User: The target is the Rho-binding antiterminator from Shewanella.

Target sequence: MQSYTPINCDHHDYIELACVRGYPLIIILTDGSEVRGRALTTETRADHSEWLVVKTAVHQRSIRLDSIAKISTDIEGASFSSINLK

Starting minibinder: GVIVELDATKLKEGKHRLIIEVREKKDGFLAVNTFNINVGKEKLVKEVEFPKEPDETLELSGINLLRMEADDYEIIKIFVDGKLVKEQKNN

Folding the sequences together gives this model.
Amino acid sequence: MQSYTPINCDHHDYIELACVRGYPLIIILTDGSEVRGRALTTETRADHSEWLVVKTAVHQRSIRLDSIAKISTDIEGASFSSINLK
Amino acid sequence: GVIVELDATKLKEGKHRLIIEVREKKDGFLAVNTFNINVGKEKLVKEVEFPKEPDETLELSGINLLRMEADDYEIIKIFVDGKLVKEQKNN
């Protein structure tokens, strides 16, 4: 993996909100792959990289924030519907 | 959790993209997870651990027992390179 590049602070705030509210997320990664799961928490690792943990029914999956191209939620009443990070 | 059996002997050896869709029964949520996989030559029966890191490849060969965290699911579908290869309904 390449060196971690911090994401925009506003985008980080939206991701944290999704975790607090447990939003169901549709996540498009920079390689074009898709993950759908419920936001659980964020983590900061020892190398200062930040990760989103989602529950996917298969397992809990950790996604490094700078590998995310787009996050969407389809839940009614959510504070956001989609965010383009790349 | 639930164990889903995937017969990799019917897949070509080498790299593939695997998608697992789980429709949860309680609220109808469609969970989707995508993995890079490598299909090997061995013809064993084995339990497979899903990679935690996004750049790790899931090694499959023979008959693979996939332990999933879902308990209350409606249907599980597994696709390899876009082709449906396994479907398991929860009775």
């Amino acid at each position: 993996m390449q060196s971690y590049t911090p994401i925009n602070c506003d985008h980080h705030d939206y991701i944290e909100l999704a975790c607090v509210r447990g939003y169901p997320l549709i996540i498009i990664l920079t390689d074009g792959s898709e993950v759908r799961g419920r936001a659980l928490t964020t983590e900061t690792r020892a190398d200062h990289s930040e990760w989103l943990v989602v529950k996917t029914a298969v397992h809990q999956r950790s996604i490094r924030l700078d590998s995310i191209a787009k996050i969407s939620t389809d839940i009614e009443g959510a504070s956001f519907s989609s965010i383009n990070l790349k | 959790g639930v164990i889903v059996e995937l017969d990799a002997t019917k897949l070509k050896e080498g790299k593939h993209r695997l998608i697992i869709e789980v429709r949860e029964k309680k609220d109808g949520f469609l969970a989707v997870n995508t993995f890079n996989i490598n299909v090997g030559k061995e013809k064993l029966v084995k339990e497979v651990e899903f990679p935690k890191e996004p750049d790790e490849t899931l090694e499959l060969s023979g008959i693979n027992l996939l332990r999933m965290e879902a308990d209350d699911y409606e249907i599980i579908k597994i696709f390899v390179d876009g082709k449906l290869v396994k479907e398991q309904k929860n009775n």

All structures and binding effects here are computed predictions, not measurements.

The first candidate is P51A. The binder's Pro51, in a loop, hydrogen-bonds through its backbone to the target's His59. Is the swap predicted to help, hurt or be neutral?

Advisor: Neutral. Ala51 keeps that bond, and the binder's Lys52 gains a backbone bond with the target's Ser62. The proline ring seems dispensable, probably because the main chain makes the contact.

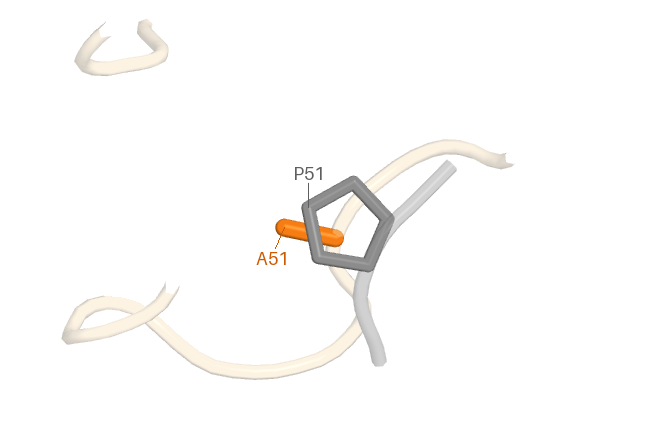
P51A, with no target residue near enough to draw; close-ups show old side chains gray, new ones orange and target residues blue. Here and below, any dashes link polar atoms that lie close in one sampled model; the text follows the consensus of the predictions, so the two can differ.

User: The neighboring Phe50 rests against the target's Val58 and His59. Does F50V leave predicted binding intact?

Advisor: No, it impairs it. The candidate has no reliable placement on the target. Valine is probably too short to cover the surface the ring does.

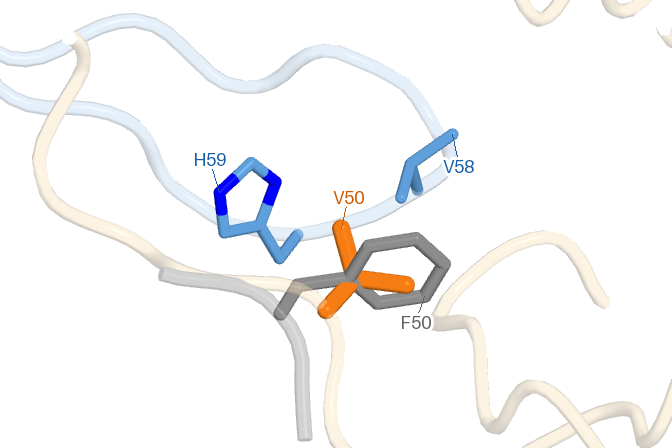
F50V overlaid on the earlier pose, with target Val58 and His59.

User: Phe35, on the binder's third strand, also touches the target's His59. Is F35Q expected to be a weaker or stronger partner?

Advisor: Weaker, it appears, and how it docks is uncertain. Flexible, polar glutamine likely makes a poor substitute for a flat, nonpolar face.

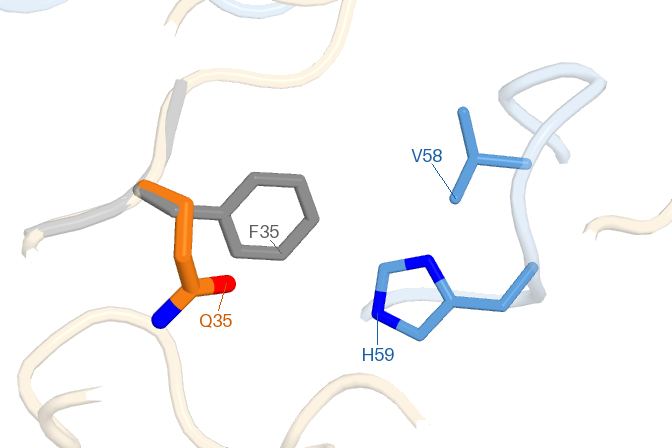
F35Q overlaid on the earlier pose, with target Val58 and His59.

User: On the same strand, Asn33 hydrogen-bonds to the target's Thr56, His59 and Arg61. Is N33E a predicted improvement or regression?

Advisor: A regression, with no dependable bound arrangement. A negative charge could suit Arg61, but glutamate's extra length may put its polar end out of register.

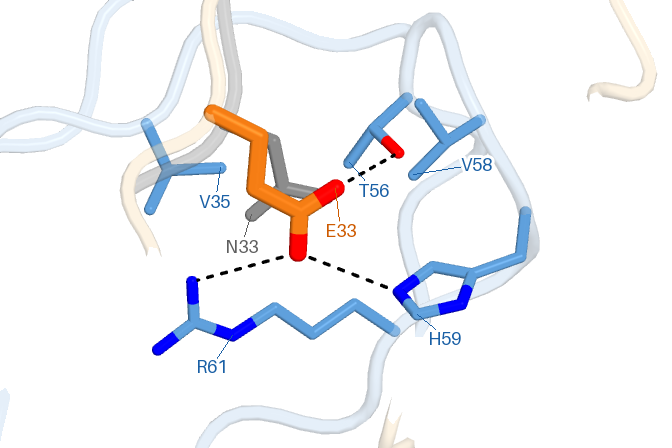
N33E with target Thr56, His59 and Arg61.

User: The binder's loop residue Pro54 touches the target's Met1 and Trp51. Would the predictions class P54F as affinity-enhancing, reducing or neutral?

Advisor: Enhancing, so it becomes the working design. Phe54 contacts the target's Leu29 instead, and its backbone bonds to Arg61 and Ser62. The binder's Arg17 also gains a salt bridge with the target's Asp31. The ring probably finds a nonpolar patch, while removing proline frees a backbone NH for hydrogen bonding.

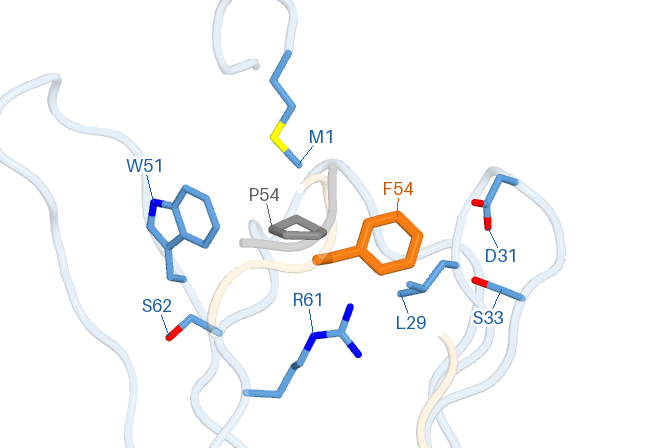
P54F with target Met1, Leu29, Trp51, Arg61 and Ser62.

User: Glu24, on the binder's second strand, only grazes the target's Arg38 and Ala57. How does E24R rate in the predictions?

Advisor: It hurts badly, and no convincing complex emerges. Charge acts without close contact, so an arginine here may repel Arg38.

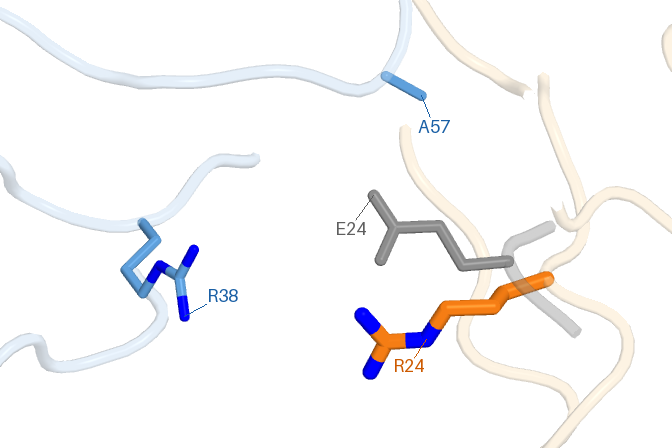
E24R with target Arg38 and Ala57.

User: The binder's Val32, on the third strand, pairs backbones with the target's Arg36 and leans against it. Does predicted binding survive V32Y?

Advisor: It suffers, and the candidate's position is unresolved. Valine's branched shape favors a strand, and bulky tyrosine may disturb the pairing.

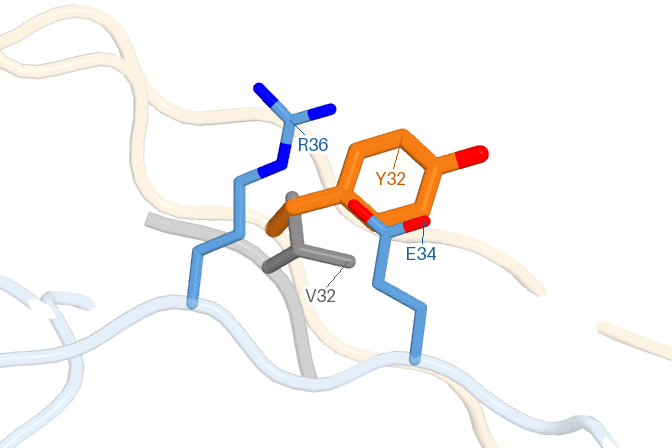
V32Y with target Glu34 and Arg36.

User: V32T replaces that valine beside Arg36 with something similar in shape. Is it modelled as weaker or stronger?

Advisor: Weaker, again without a trustworthy docking. Threonine trades a methyl for a hydroxyl, which suggests that nonpolar contact with the arginine's stalk matters alongside shape.

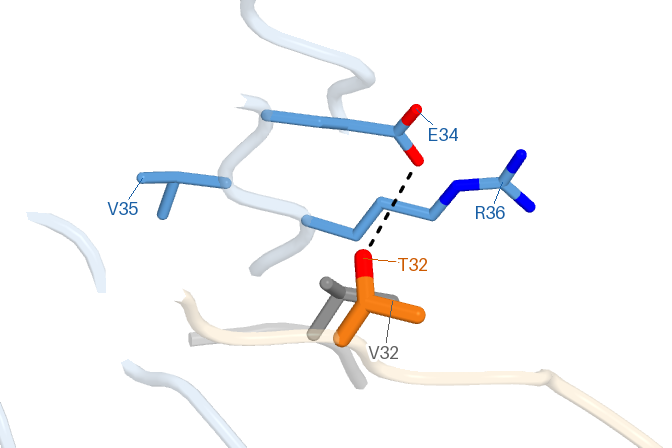
V32T with target Glu34, Val35 and Arg36.

User: And V32F, at the same Arg36 contact: a predicted improvement or regression on the working design?

Advisor: A regression. Phe32 keeps the backbone pairing and touches the target's Glu34 and Arg36, but the binder's Asn33 no longer nestles against Thr56. Being nonpolar seems insufficient, as the larger ring may displace its neighbor.

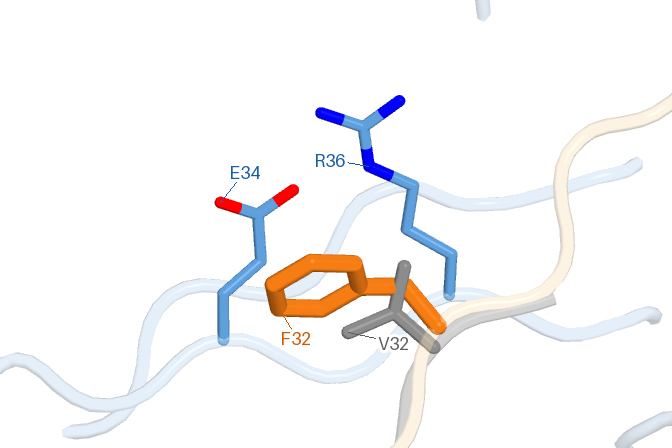
V32F with target Glu34 and Arg36.

User: V32E puts an acid where valine meets Arg36. What is its expected effect on affinity?

Advisor: Strongly reducing, with no credible binding arrangement. Glutamate could pair with Arg36, but the target's Glu34 is also close and may repel it. Every replacement tried is consistent with a need for a compact, nonpolar side chain.

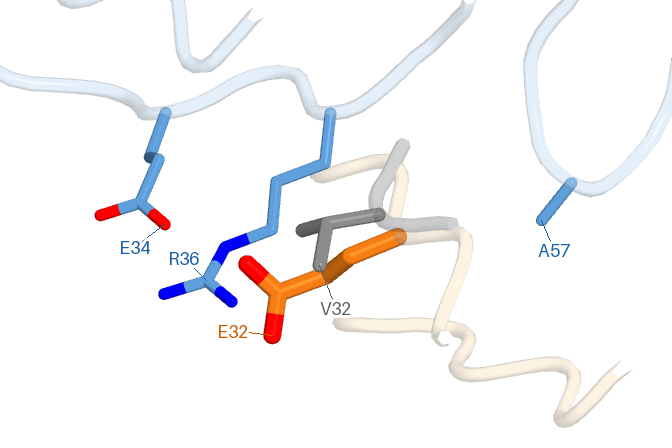
V32E with target Glu34 and Arg36.

User: Asn33 still hydrogen-bonds to the target's Thr56, His59 and Arg61. Should N33D help, hurt or be neutral?

Advisor: It helps in the prediction and is carried forward. Asp33 keeps the Thr56 bond, gives up the one to His59, touches Val58 and forms a salt bridge with Arg61. The binder's Phe35 shifts from His59 to Val58. Aspartate probably works by adding charge at asparagine's length.

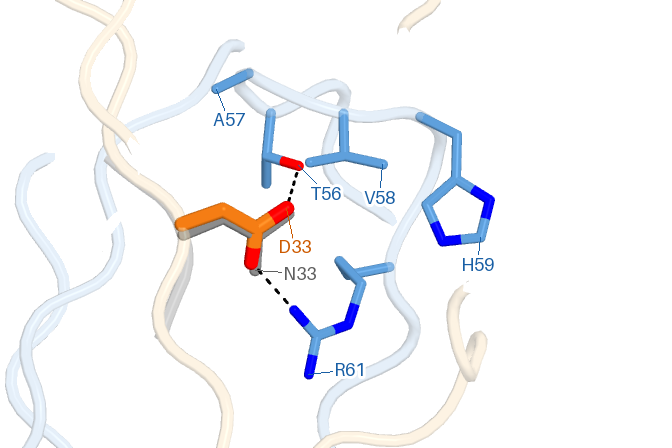
N33D with target Thr56, Val58, His59 and Arg61.

User: Asp33 now links the target's Thr56 and Arg61. Does D33E preserve predicted binding?

Advisor: No, it impairs it severely, leaving the docking in doubt. The charge is unchanged, so the extra methylene is the likely problem, as with N33E.

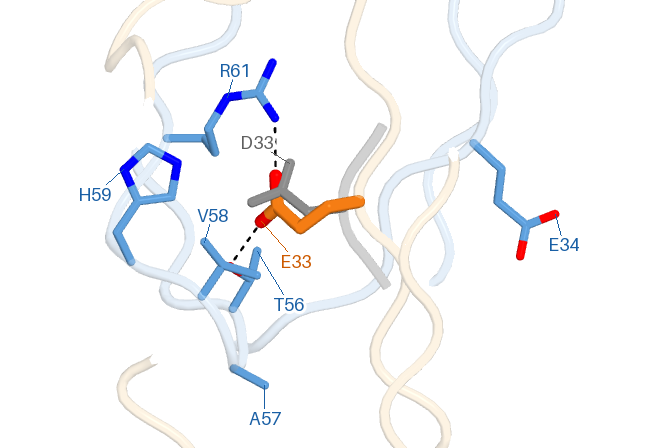
D33E with target Thr56, Val58 and Arg61.

User: The binder's loop residue Lys52 makes backbone hydrogen bonds to the target's Arg61 and Ser62. Is K52E a weaker or stronger predicted partner?

Advisor: Much stronger, it appears, and it becomes the working design. Glu52 retains those bonds and settles against Ser62, while the binder's Phe50 gains a backbone bond to His59. No new salt bridge accounts for so large a gain. Reversing the charge may suit the surroundings, which include the target's Arg45 and Arg61.

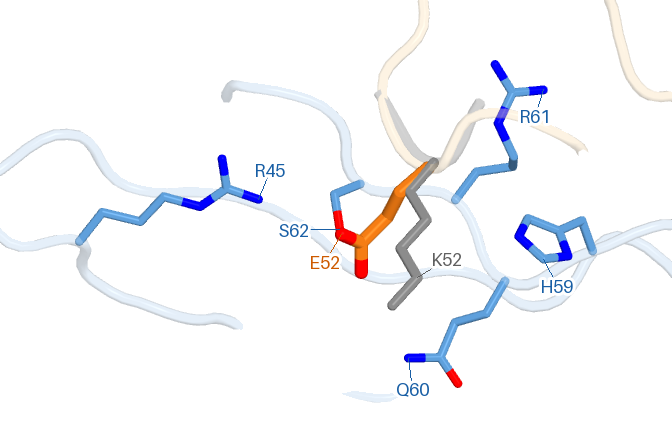
K52E with target Arg45, Arg61 and Ser62.

User: Phe50 covers the target's Val58 and His59 and now bonds to the latter. Is F50L computed to be an improvement or a regression?

Advisor: A regression. Leu50 holds on to His59 but loses Val58, and the binder's Ala31 and Asp33 ease away from Thr56. As with valine, a smaller aliphatic group seems unable to span what the ring does.

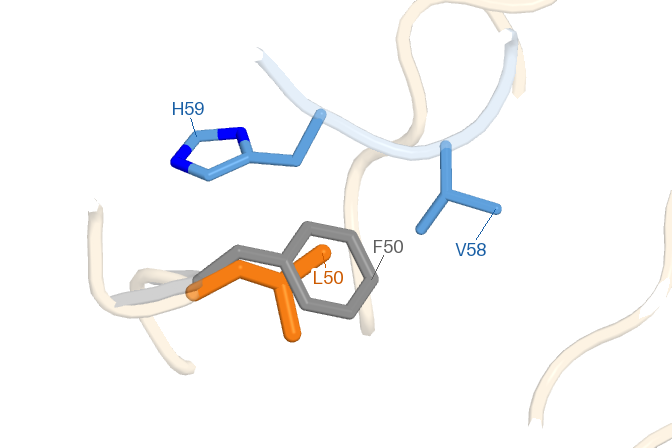
F50L with target Val58 and His59.

User: D33I replaces the aspartate that bonds to the target's Thr56 and Arg61. Which way does predicted affinity go?

Advisor: Sharply down, and the candidate finds no well-defined position. Isoleucine's side chain can make neither hydrogen bonds nor salt bridges, so it probably leaves those polar partners unsatisfied.

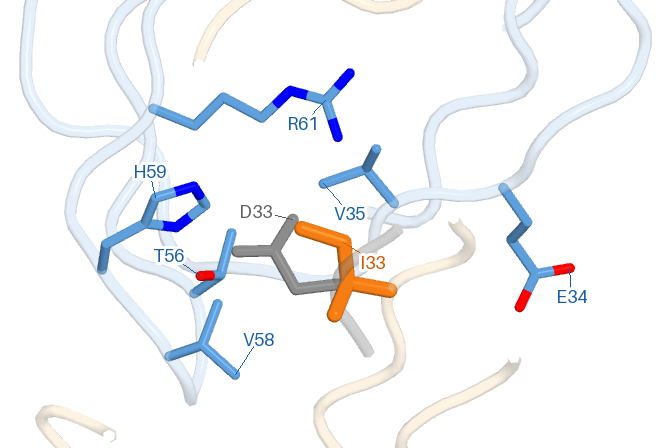
D33I with target Thr56, Val58 and Arg61.

User: The binder's loop residue Glu69 pairs backbones with the target's Ala57 and Val58, lies against His59 and hydrogen-bonds to Gln60's backbone. How does E69N rate in the predictions?

Advisor: It hurts greatly. Asn69 keeps the Ala57 pairing and bonds to the backbones of Thr56 and His59, but loses the Val58 pairing and the Gln60 bond. The binder's Asp33 also loses close packing with Arg61. The shorter, uncharged side chain may seat this target loop differently, at a cost the new bonds do not repay.

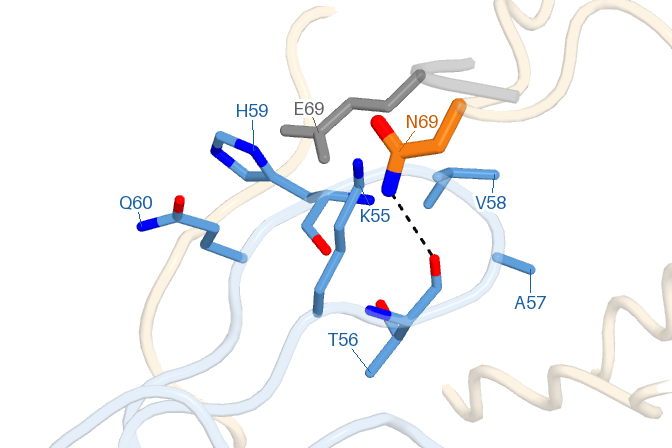
E69N with target Thr56, Ala57, Val58, His59 and Gln60.

User: Glu24 still only brushes the target's Arg38 and Ala57. In the current working design, does E24R leave predicted binding intact?

Advisor: No, it impairs it, though less steeply than before. Arg24 makes no consistent target contact. The binder's Asp27 loses its salt bridge with Arg38, and its Phe29 loses Arg36 and Arg38, which fits repulsion unsettling this positive patch.

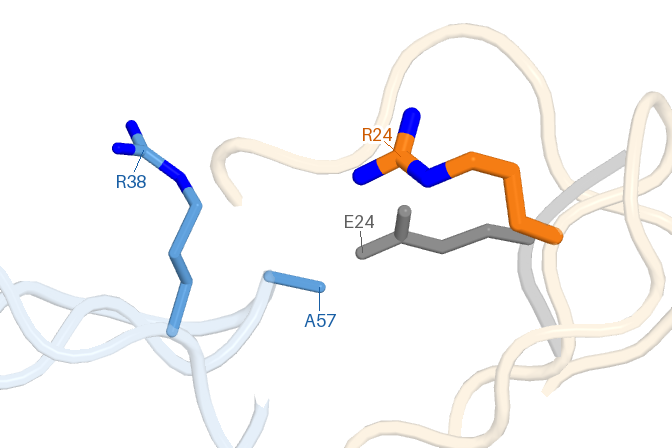
E24R with target Arg38 and Ala57.

User: The backbone of the binder's Pro51 now bonds to the target's Arg61. Is P51V expected to be weaker or stronger?

Advisor: Apparently neither, so the working design stands. Val51 keeps the bond, with modest contact changes elsewhere. Like alanine, it suggests this position contributes mainly through its backbone.

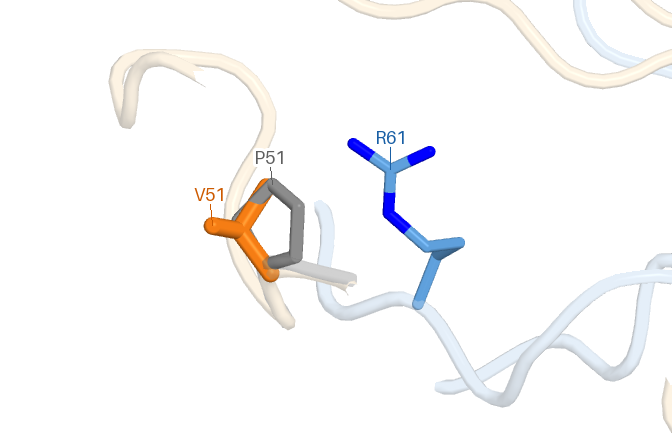
P51V with target Arg61.

User: Which design is best overall?

Advisor: The one carrying N33D/K52E/P54F, which is predicted to bind far better than the start, with a confidently modelled interface.

Final sequence: GVIVELDATKLKEGKHRLIIEVREKKDGFLAVDTFNINVGKEKLVKEVEFPEEFDETLELSGINLLRMEADDYEIIKIFVDGKLVKEQKNN

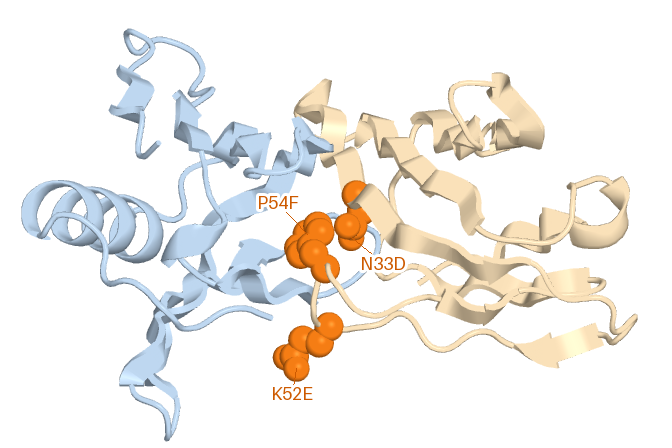
The final complex, with the target pale blue, the binder pale orange and side chains changed from the start as orange spheres.

User: What does this target want from a binder?

Advisor: The predictions favor a binder that grips the target from Thr56 to Ser62 and pairs a strand with Arg36. On that binder strand, they favor compact, nonpolar valine at 32, phenylalanine at 35, and a short polar residue at 33, best of all aspartate facing the target's Arg61.

In the binder's loops, they favor phenylalanine at 50 over the target's Val58 and His59, and at 54, where it finally meets Leu29, Val35, Arg61 and Ile63. Glutamate is preferred at 52 and 69, while 51 tolerates alanine or valine.

Acids generally suit this arginine-rich face: the binder's Asp27 and Glu53 pair with the target's Arg38 and Arg45, though neither was varied. Placement still matters, since glutamate is disfavored at 32 and 33. The predictions also argue against arginine at 24, bulk or polarity at 32, isoleucine at 33, glutamine at 35, smaller side chains at 50 and asparagine at 69.